# An antibody Fv against a DUF1828 protein

The surface this antibody covers is largely β-strand, edged by helices and loops, and mixes charged side chains with aromatic and aliphatic patches. It belongs to a DUF1828 domain-containing protein from Lacticaseibacillus sharpeae.

Target sequence: MTPAEKITPAADSNSGVYTISTEFFRANGDNIELYMFPTTDGLIRMEEGGFTTDLISTSGVDVHAPKTAQKITKIAWNEAVKLDRGILYVNVTDNLDAVIQGKQQLLRAIIALSNRFGV

Starting Fv: VH: QVQLVQSGAEVKKPGASVKVSCKASGYNFLQSAMHWVRQAPGQGLEWMGETFSDTGVTTYNEKFKGKATMTRDTSTSTAYMELSSLRSEDTAVYYCTIILYSEGYKDYWGQGTLVTVSS VL: DIVMTQTPLSLSVTPGQPASISCRSSQSVQNPRGIYYLEWYLQKPGQSPKLLIYKLSYRASGVPDRFSGSGSGTDFTLKISRVEAEDVGVYYCFQYFSFPRTFGQGTKLEIK

Backbone model:
């Protein structure tokens, strides 16, 4: 896989949400998908939809325990990825290089969290 | 302990401007987005926008674009919302609010700032 | 914009009786993996709003178990199994799936 694997929007509704199908997989065999939303001021929100923290929770970890929540937040933040209501996200400018960088940041955070929590 | 403390009530004439402050304490200010919510007298809640405290990047509800300007000062952990060209329909209580995942998905709200615009 | 429509806009409930509040979104607020970007808030008289339910059905810290959230598709329900005097206030549903984030118009709950 290359870091710049194809970014092909797959709009499946009139919601304005675009899906990026990556070639990376989670330990459970699911493809890692990322989502893009236009925001105001020419920015794009990129996110993974909260699935990573849900997987950690389903594995038996109490993701709402303060120490665990802080650890998850710190691991994401090390990749410049934020948490919003348990959703890993970044905001990027509306250009291809920035979108590619955002995708890489999200993937690195997802992989780091998956490794840390065995999922 | 996490706390959001807003500036006091303001009475303004039409055409003036007002700047509401929201001082944050008890958490790492850079970890979250600050949201602004308005509530006109006897009315419901309206989401106005959000500012990411680390970058200063703001996403506005289009309804308030040009009316509201949201900023922050990271050195004082303070968010600001300025309303320009005030009109009587801008009379409302304005709240700042956050959700902290690191505190176990916990919401925190300022006490609200009443802005009254009267001729 | 995603419009969140609440019904009823007002209700009066005898203490100890159940209450049910509906919220309908004009578009999906669910991502492709099934996670709902839906919250419920309560604003008690004279107070700031406070989170009750997140991700459709999870109770926020300190929220009594008589509150429950449910739903599917674009139809969501907040239930209070036994209404108490302290439950008086205005209830709002809220979506954060797309920009702008939007609240429902609110449901005022009163004790009769």
């Amino acid at each position: 896989m290359t870091p710049a694997e194809k970014i092909t929007p797959a709009a499946d509704s009139n919601s304005g949400v675009y899906t990026i199908s990556t070639e990376f997989f989670r330990a459970n065999g699911d493809n890692i998908e990322l989502y893009m939303f236009p925001t105001t001021d020419g920015l794009i929100r990129m996110e993974e939809g909260g699935f990573t923290t849900d997987l950690i929770s389903t594995s038996g970890v109490d993701v709402h325990a303060p120490k665990t929540a802080q650890k998850i937040t710190k691991i994401a933040w090390n990749e410049a990825v934020k948490l919003d209501r348990g959703i890993l996200y970044v905001n990027v400018t509306d250009n291809l290089d920035a979108v590619i960088q955002g995708k890489q940041q999200l993937l690195r955070a997802i992989i780091a969290l998956s490794n840390r929590f065995g999922v | 302990q996490v706390q959001l403390v807003q500036s006091g009530a303001e009475v303004k004439k039409p055409g003036a401007s007002v700047k509401v402050s929201c001082k944050a304490s008890g958490y790492n200010f850079l970890q979250s987005a600050m949201h602004w919510v308005r509530q006109a007298p006897g009315q419901g809640l309206e989401w106005m926008g959000e500012t990411f405290s680390d970058t200063g990047v703001t996403t506005y509800n289009e309804k308030f674009k040009g009316k509201a300007t949201m900023t922050r000062d990271t050195s004082t952990s303070t968010a600001y919302m300025e309303l320009s060209s005030l009109r009587s329909e801008d009379t409302a209580v304005y709240y700042c609010t956050i959700i902290l995942y690191s505190e176990g998905y916990k919401d925190y709200w300022g006490q609200g700032t009443l802005v009254t615009v009267s001729s | 914009d995603i419009v969140m429509t609440q019904t009823p806009l007002s209700l009066s409930v005898t203490p100890g009786q159940p209450a049910s509040i509906s919220c309908r979104s004009s578009q999906s607020v669910q991502n492709p993996r099934g996670i709902y970007y839906l919250e419920w808030y309560l604003q008690k008289p004279g107070q700031s709003p406070k989170l009750l339910i997140y991700k459709l059905s999870y109770r926020a810290s300190g929220v009594p178990d008589r509150f429950s959230g449910s739903g599917s598709g674009t139809d969501f329900t907040l239930k209070i199994s036994r209404v108490e005097a302290e439950d008086v206030g205005v209830y709002y549903c809220f979506q954060y799936f797309s920009f702008p984030r939007t609240f429902g118009q609110g449901t005022k709950l009163e004790i009769k």

Every structure and outcome here reflects how a structure prediction model sees the interface, with nothing measured in a lab. Residues are numbered sequentially along each chain, without an antibody numbering scheme. Each mutant is built on, and compared with, the best design so far.

## Light-chain K55Y + F99S

This mutant scores below the starting design and is set aside. Originally, light-chain Lys55 in CDR-L2 forms a salt bridge with target Asp54, while light-chain Phe99 in CDR-L3 rests against target Thr39 and Arg45. The mutations remove a charge and a large ring, and either loss could matter. The model cannot place the mutant reliably, so its contacts are unknown.

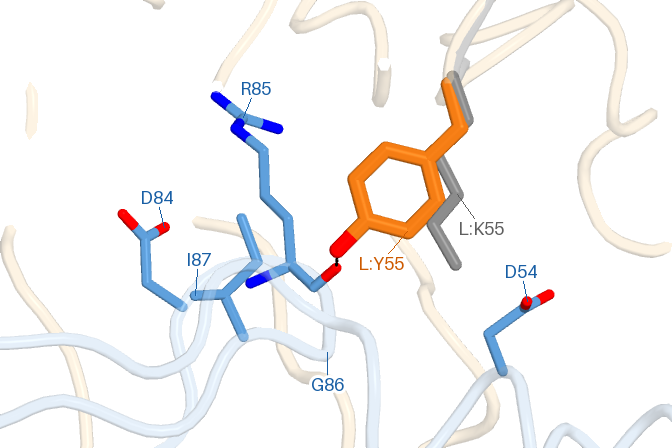
Light-chain K55Y, with the old side chain gray, the new one orange, and target residues including Asp54 and Arg85 blue. Throughout, dashed lines are the polar contacts of just the one model drawn; a bond that most other predictions lack is treated as absent in the text.

## Light-chain Y37L + E39G

The pair ranks far lower, so the starting design stays. In CDR-L1, light-chain Tyr37 hydrogen-bonds to target Glu47 and the Gly49 backbone and touches Ile87, while light-chain Glu39 pairs with target Arg85. Leucine and glycine side chains cannot make these polar interactions, a plausible cause, though again no trustworthy pose emerges.

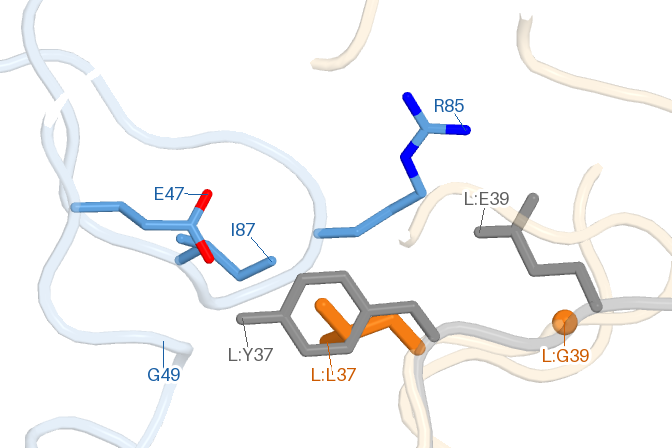
Light-chain Y37L + E39G with target Glu47, Gly49, Arg85 and Ile87.

## Heavy-chain F52E

This CDR-H2 mutation is predicted to boost binding greatly, giving a new best design so far. The phenylalanine lies against target Tyr89 and Asn91. Glutamate instead forms a salt bridge with target Lys82 and a hydrogen bond with Asn91. These polar strand residues apparently suit a carboxylate better than a hydrophobic ring.

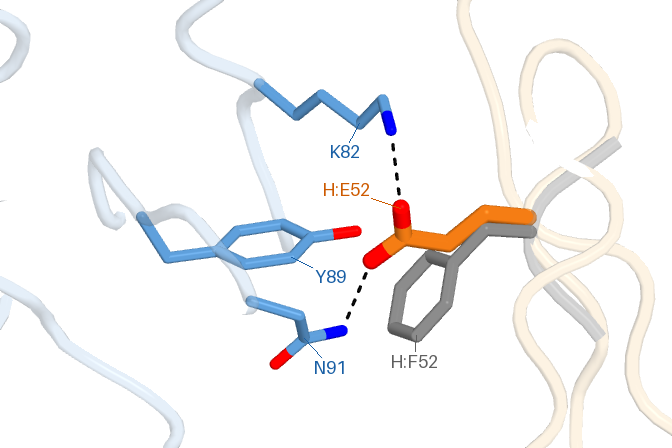
Heavy-chain F52E with target Lys82, Tyr89 and Asn91.

## Heavy-chain S102D + light-chain P32G + Y54W

The mutant ranks lower and is dropped. Heavy-chain position 102, in CDR-H3, shifts from target Gln70 and Thr73 to Ala69. Light-chain Gly32 only grazes target Tyr35, which proline lay against, while the framework's light-chain Trp54 keeps the contact with target His64. Light-chain Arg33 also loses its salt bridge to target Asp30. No single mutation can be blamed.

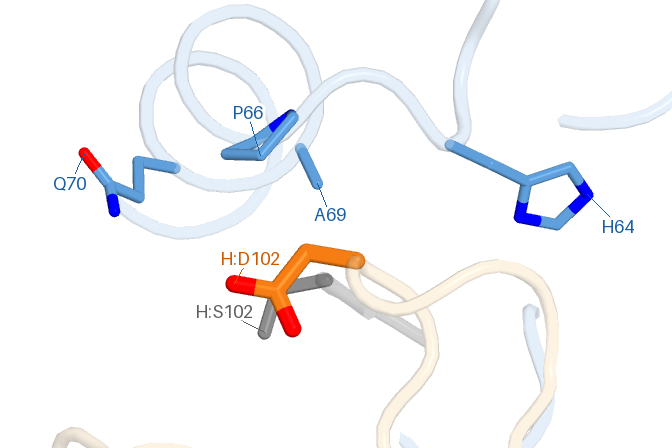
Heavy-chain S102D, with the old binder overlaid on the new pose, near target His64, Pro66, Ala69 and Gln70.

## Heavy-chain E52A

Alanine here is predicted to diminish binding, so glutamate stays. The methyl group makes no lasting contact, giving up both the salt bridge to target Lys82 and the hydrogen bond to Asn91. This suggests that glutamate contributes through its own interactions, beyond merely replacing a bulky ring.

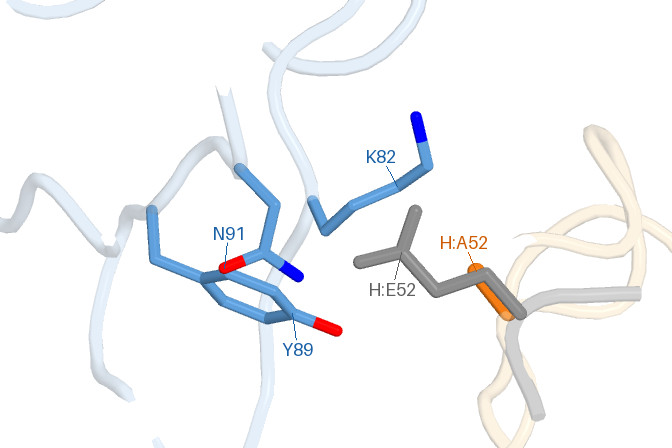
Heavy-chain E52A with target Lys82, Tyr89 and Asn91.

## Heavy-chain L30T + Q31N + light-chain R33A

This combination scores below the best design so far and is not kept. Both shortened CDR-H1 side chains scarcely reach target Trp77, which their predecessors lay against. In CDR-L1, light-chain Ala33 still touches target Phe51 but lacks arginine's bonds to target Asp30 and the target Asn31 backbone. Uncovering the tryptophan may be costly, though that effect is not isolated.

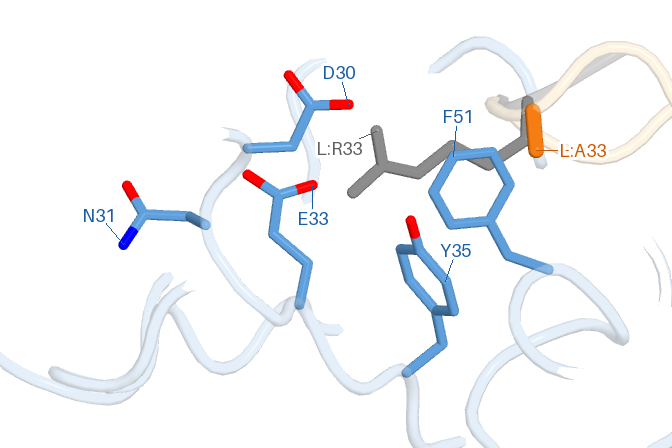
Light-chain R33A with target Asp30, Asn31, Tyr35 and Phe51.

## Heavy-chain S53P + Y101F

The ranking is about unchanged, and neither mutation is carried forward. Heavy-chain position 53 has no persistent target contact as serine or proline. In CDR-H3, heavy-chain Phe101 keeps tyrosine's contacts with target Ala69, Ile72, Leu83 and Gly86, exchanging Thr53 and Arg85 for His64. This largely nonpolar pocket seems not to need the hydroxyl.

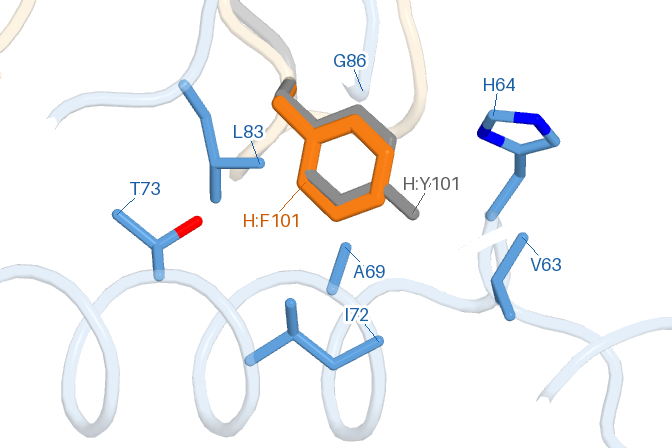
Heavy-chain Y101F with target His64, Ala69, Ile72, Leu83 and Gly86.

## Light-chain R33G

Glycine scores level with the best design so far, which stays in place. The bonds to target Asp30 and the target Asn31 backbone disappear, leaving only glancing contact with Tyr35 and Phe51. A salt bridge can therefore appear in a model yet add little, perhaps because water competes for both charges.

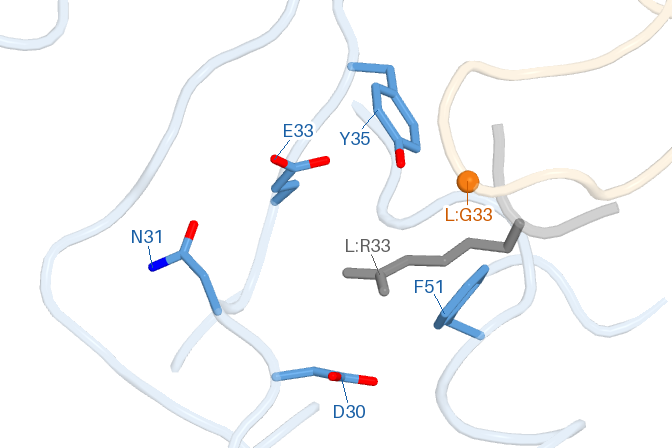
Light-chain R33G with target Asp30, Asn31, Tyr35 and Phe51.

## Light-chain P100V

Predicted binding hardly moves, and proline is retained. Neither residue at this CDR-L3 position engages the target steadily. Contacts elsewhere come and go, with no evident net effect.

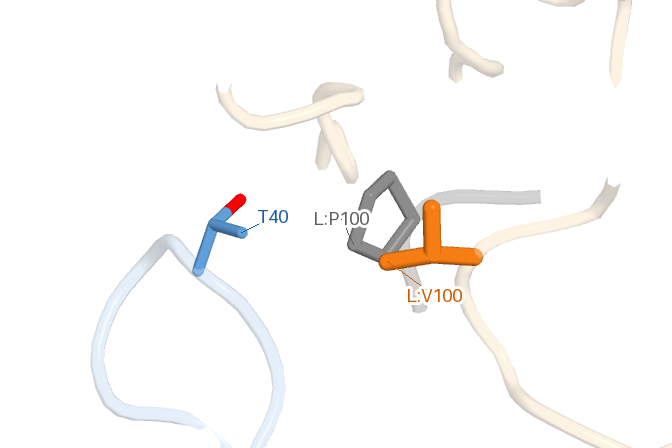
Light-chain P100V with target Thr40.

## Heavy-chain T55S + light-chain F94Y

These conservative mutations rank lower and are discarded. Heavy-chain Thr55 in CDR-H2 only brushes target Lys82, and serine loses even that. Light-chain position 94 in CDR-L3 stays at the fringe of target Arg85 with either ring. Such small contact changes do not explain the result.

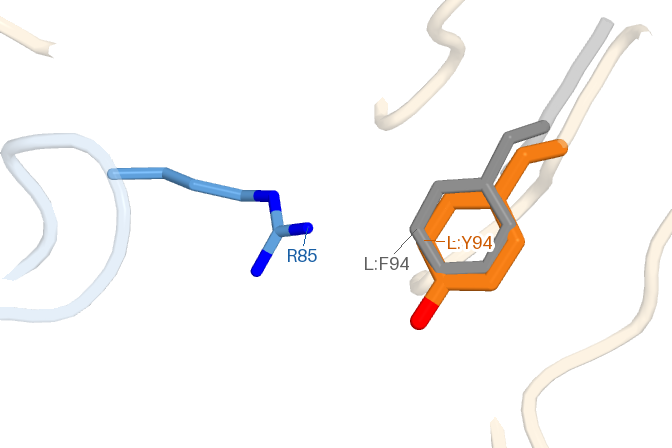
Light-chain F94Y with target Arg85.

## Light-chain R33F + K55H

Together these are predicted to diminish binding, and both are left behind. Light-chain Phe33 trades arginine's polar bonds for packing against target Tyr35, still touching Phe51. Light-chain His55 hydrogen-bonds to the backbone of target Arg85, a residue lysine hardly reaches here. Farther away, heavy-chain Lys65 loses its salt bridge to target Asp41. Since glycine is tolerated at light-chain position 33, losing arginine alone is an unlikely explanation.

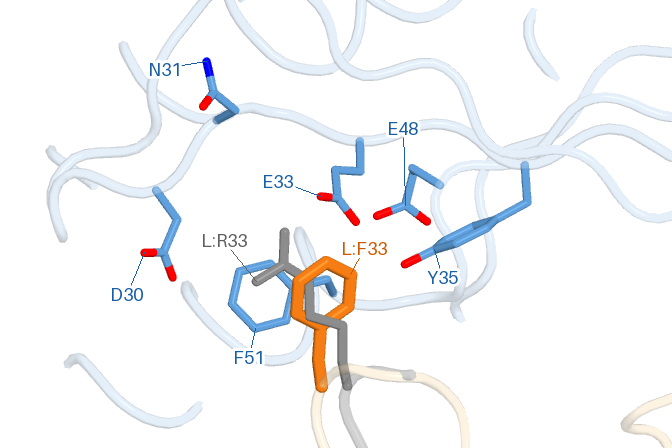
Light-chain R33F with target Asp30, Asn31, Tyr35 and Phe51.

## Heavy-chain V57R + light-chain E39Q

This mutant scores far below the best design so far and is rejected. Heavy-chain Arg57 in CDR-H2 keeps valine's contact with target Leu43 and adds a hydrogen bond to the Asn91 backbone. Light-chain Gln39 hydrogen-bonds to target Arg85, but a neutral amide cannot form glutamate's salt bridge. The missing charge is the likelier cause, as the earlier mutant containing E39G also falls steeply, though neither mutation is tested alone.

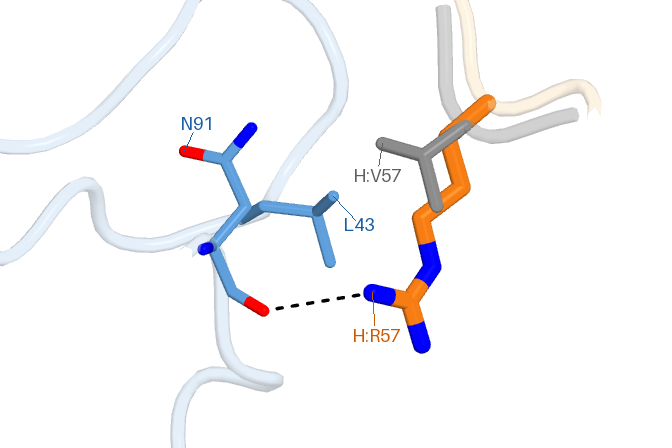
Heavy-chain V57R with target Leu43 and Asn91.

## Heavy-chain Y101F + light-chain F97W

The pair ranks higher and becomes the best design so far. Heavy-chain Phe101 occupies tyrosine's pocket, adding target Val63 and releasing Arg85. In CDR-L3, light-chain Phe97 only skims target Phe37, whereas the larger tryptophan lies against both target Val17 and Phe37. Because Y101F makes little difference alongside S53P, better coverage of this hydrophobic patch is the probable source of the gain, although F97W is not isolated.

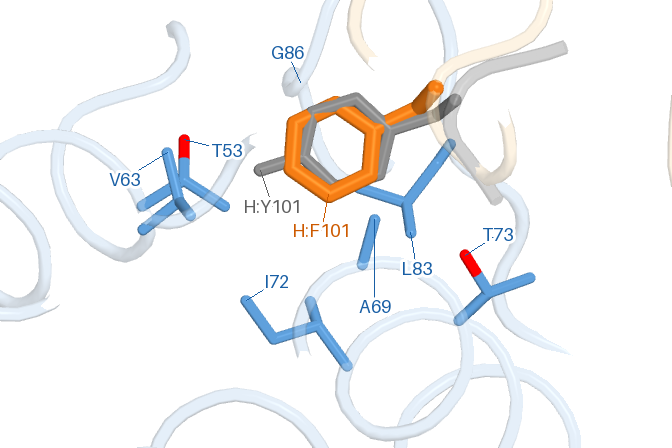
Heavy-chain Y101F with target Thr53, Val63, Ala69, Ile72 and Leu83.

## Heavy-chain A33L + D54V + V57K

This trio is predicted to boost binding, and all three are carried forward. In CDR-H1, heavy-chain Leu33 reaches target Asp84, where alanine merely grazed Tyr89. In CDR-H2, heavy-chain Val54 gives up aspartate's salt bridge to target Lys82 but offers Trp77 a nonpolar neighbor. Heavy-chain Lys57 contacts target Leu43 and Asn91 and hydrogen-bonds to the Asn91 backbone, where valine only touched that residue.

Credit cannot be divided among them. Still, lysine behaves much as arginine does at position 57, which strengthens the suspicion that E39Q causes the earlier drop.

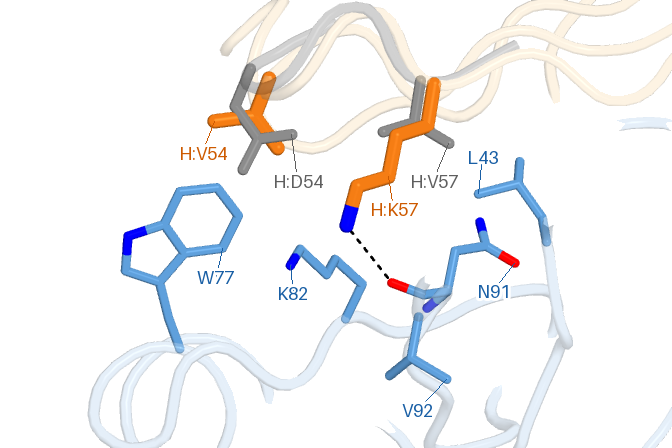
Heavy-chain V57K and D54V with target Leu43, Trp77, Lys82 and Asn91.

## Heavy-chain Y105F + light-chain E39D

The mutant scores below the best design so far and is not adopted. Heavy-chain Phe105 in CDR-H3 extends tyrosine's contact with target Arg85 to His64 and Gly86. Light-chain Asp39 keeps the salt bridge to Arg85 but no longer lies against it, and light-chain Asn31 loses its hydrogen bond to the target Gly49 backbone. Glutamate's length may matter as well as its charge, although Y105F could also be responsible.

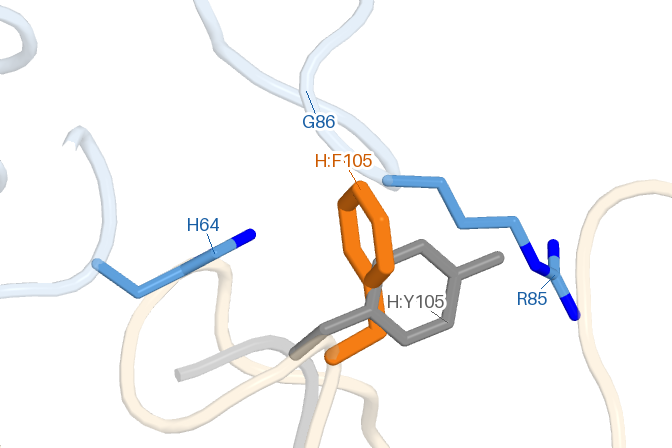
Heavy-chain Y105F with target His64, Arg85 and Gly86.

## The resulting design

The overall best carries heavy-chain A33L + F52E + D54V + V57K + Y101F and light-chain F97W. It ranks far higher than the starting design, with a confidently modelled interface.

Its sequence: VH: QVQLVQSGAEVKKPGASVKVSCKASGYNFLQSLMHWVRQAPGQGLEWMGETESVTGKTTYNEKFKGKATMTRDTSTSTAYMELSSLRSEDTAVYYCTIILFSEGYKDYWGQGTLVTVSS VL: DIVMTQTPLSLSVTPGQPASISCRSSQSVQNPRGIYYLEWYLQKPGQSPKLLIYKLSYRASGVPDRFSGSGSGTDFTLKISRVEAEDVGVYYCFQYWSFPRTFGQGTKLEIK

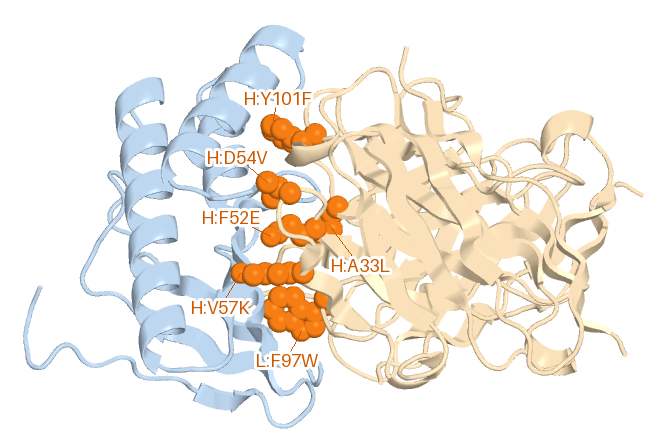
The whole complex, with the target pale blue, the binder pale orange, and side chains that differ from the start as orange spheres.

## What this target wants

The predictions favor two well-placed glutamates. Heavy-chain Glu52, the only gain traced to a single mutation, sits against target Lys82 and hydrogen-bonds to Tyr89 and Asn91 in the final model. Light-chain Glu39 pairs with target Arg85, which is also flanked by heavy-chain Ile99 and Tyr105 and light-chain Tyr96.

Around these, the models favor rings on hydrophobic patches: heavy-chain Phe101 or Tyr101 by target Ile72 and Leu83, and light-chain Trp97 and Phe99 by target Phe37. Evidence from combined mutations also supports heavy-chain Leu33 by target Asp84, heavy-chain Val54 on target Trp77, heavy-chain Lys57 at the target Asn91 backbone, and light-chain Tyr37 bonding to target Glu47.

Light-chain positions 33 and 100 tolerate glycine and valine, respectively. The predictions argue against alanine or phenylalanine at heavy-chain position 52 and, less directly, against uncovering target Trp77, replacing light-chain Lys55, or shortening or neutralizing light-chain Glu39.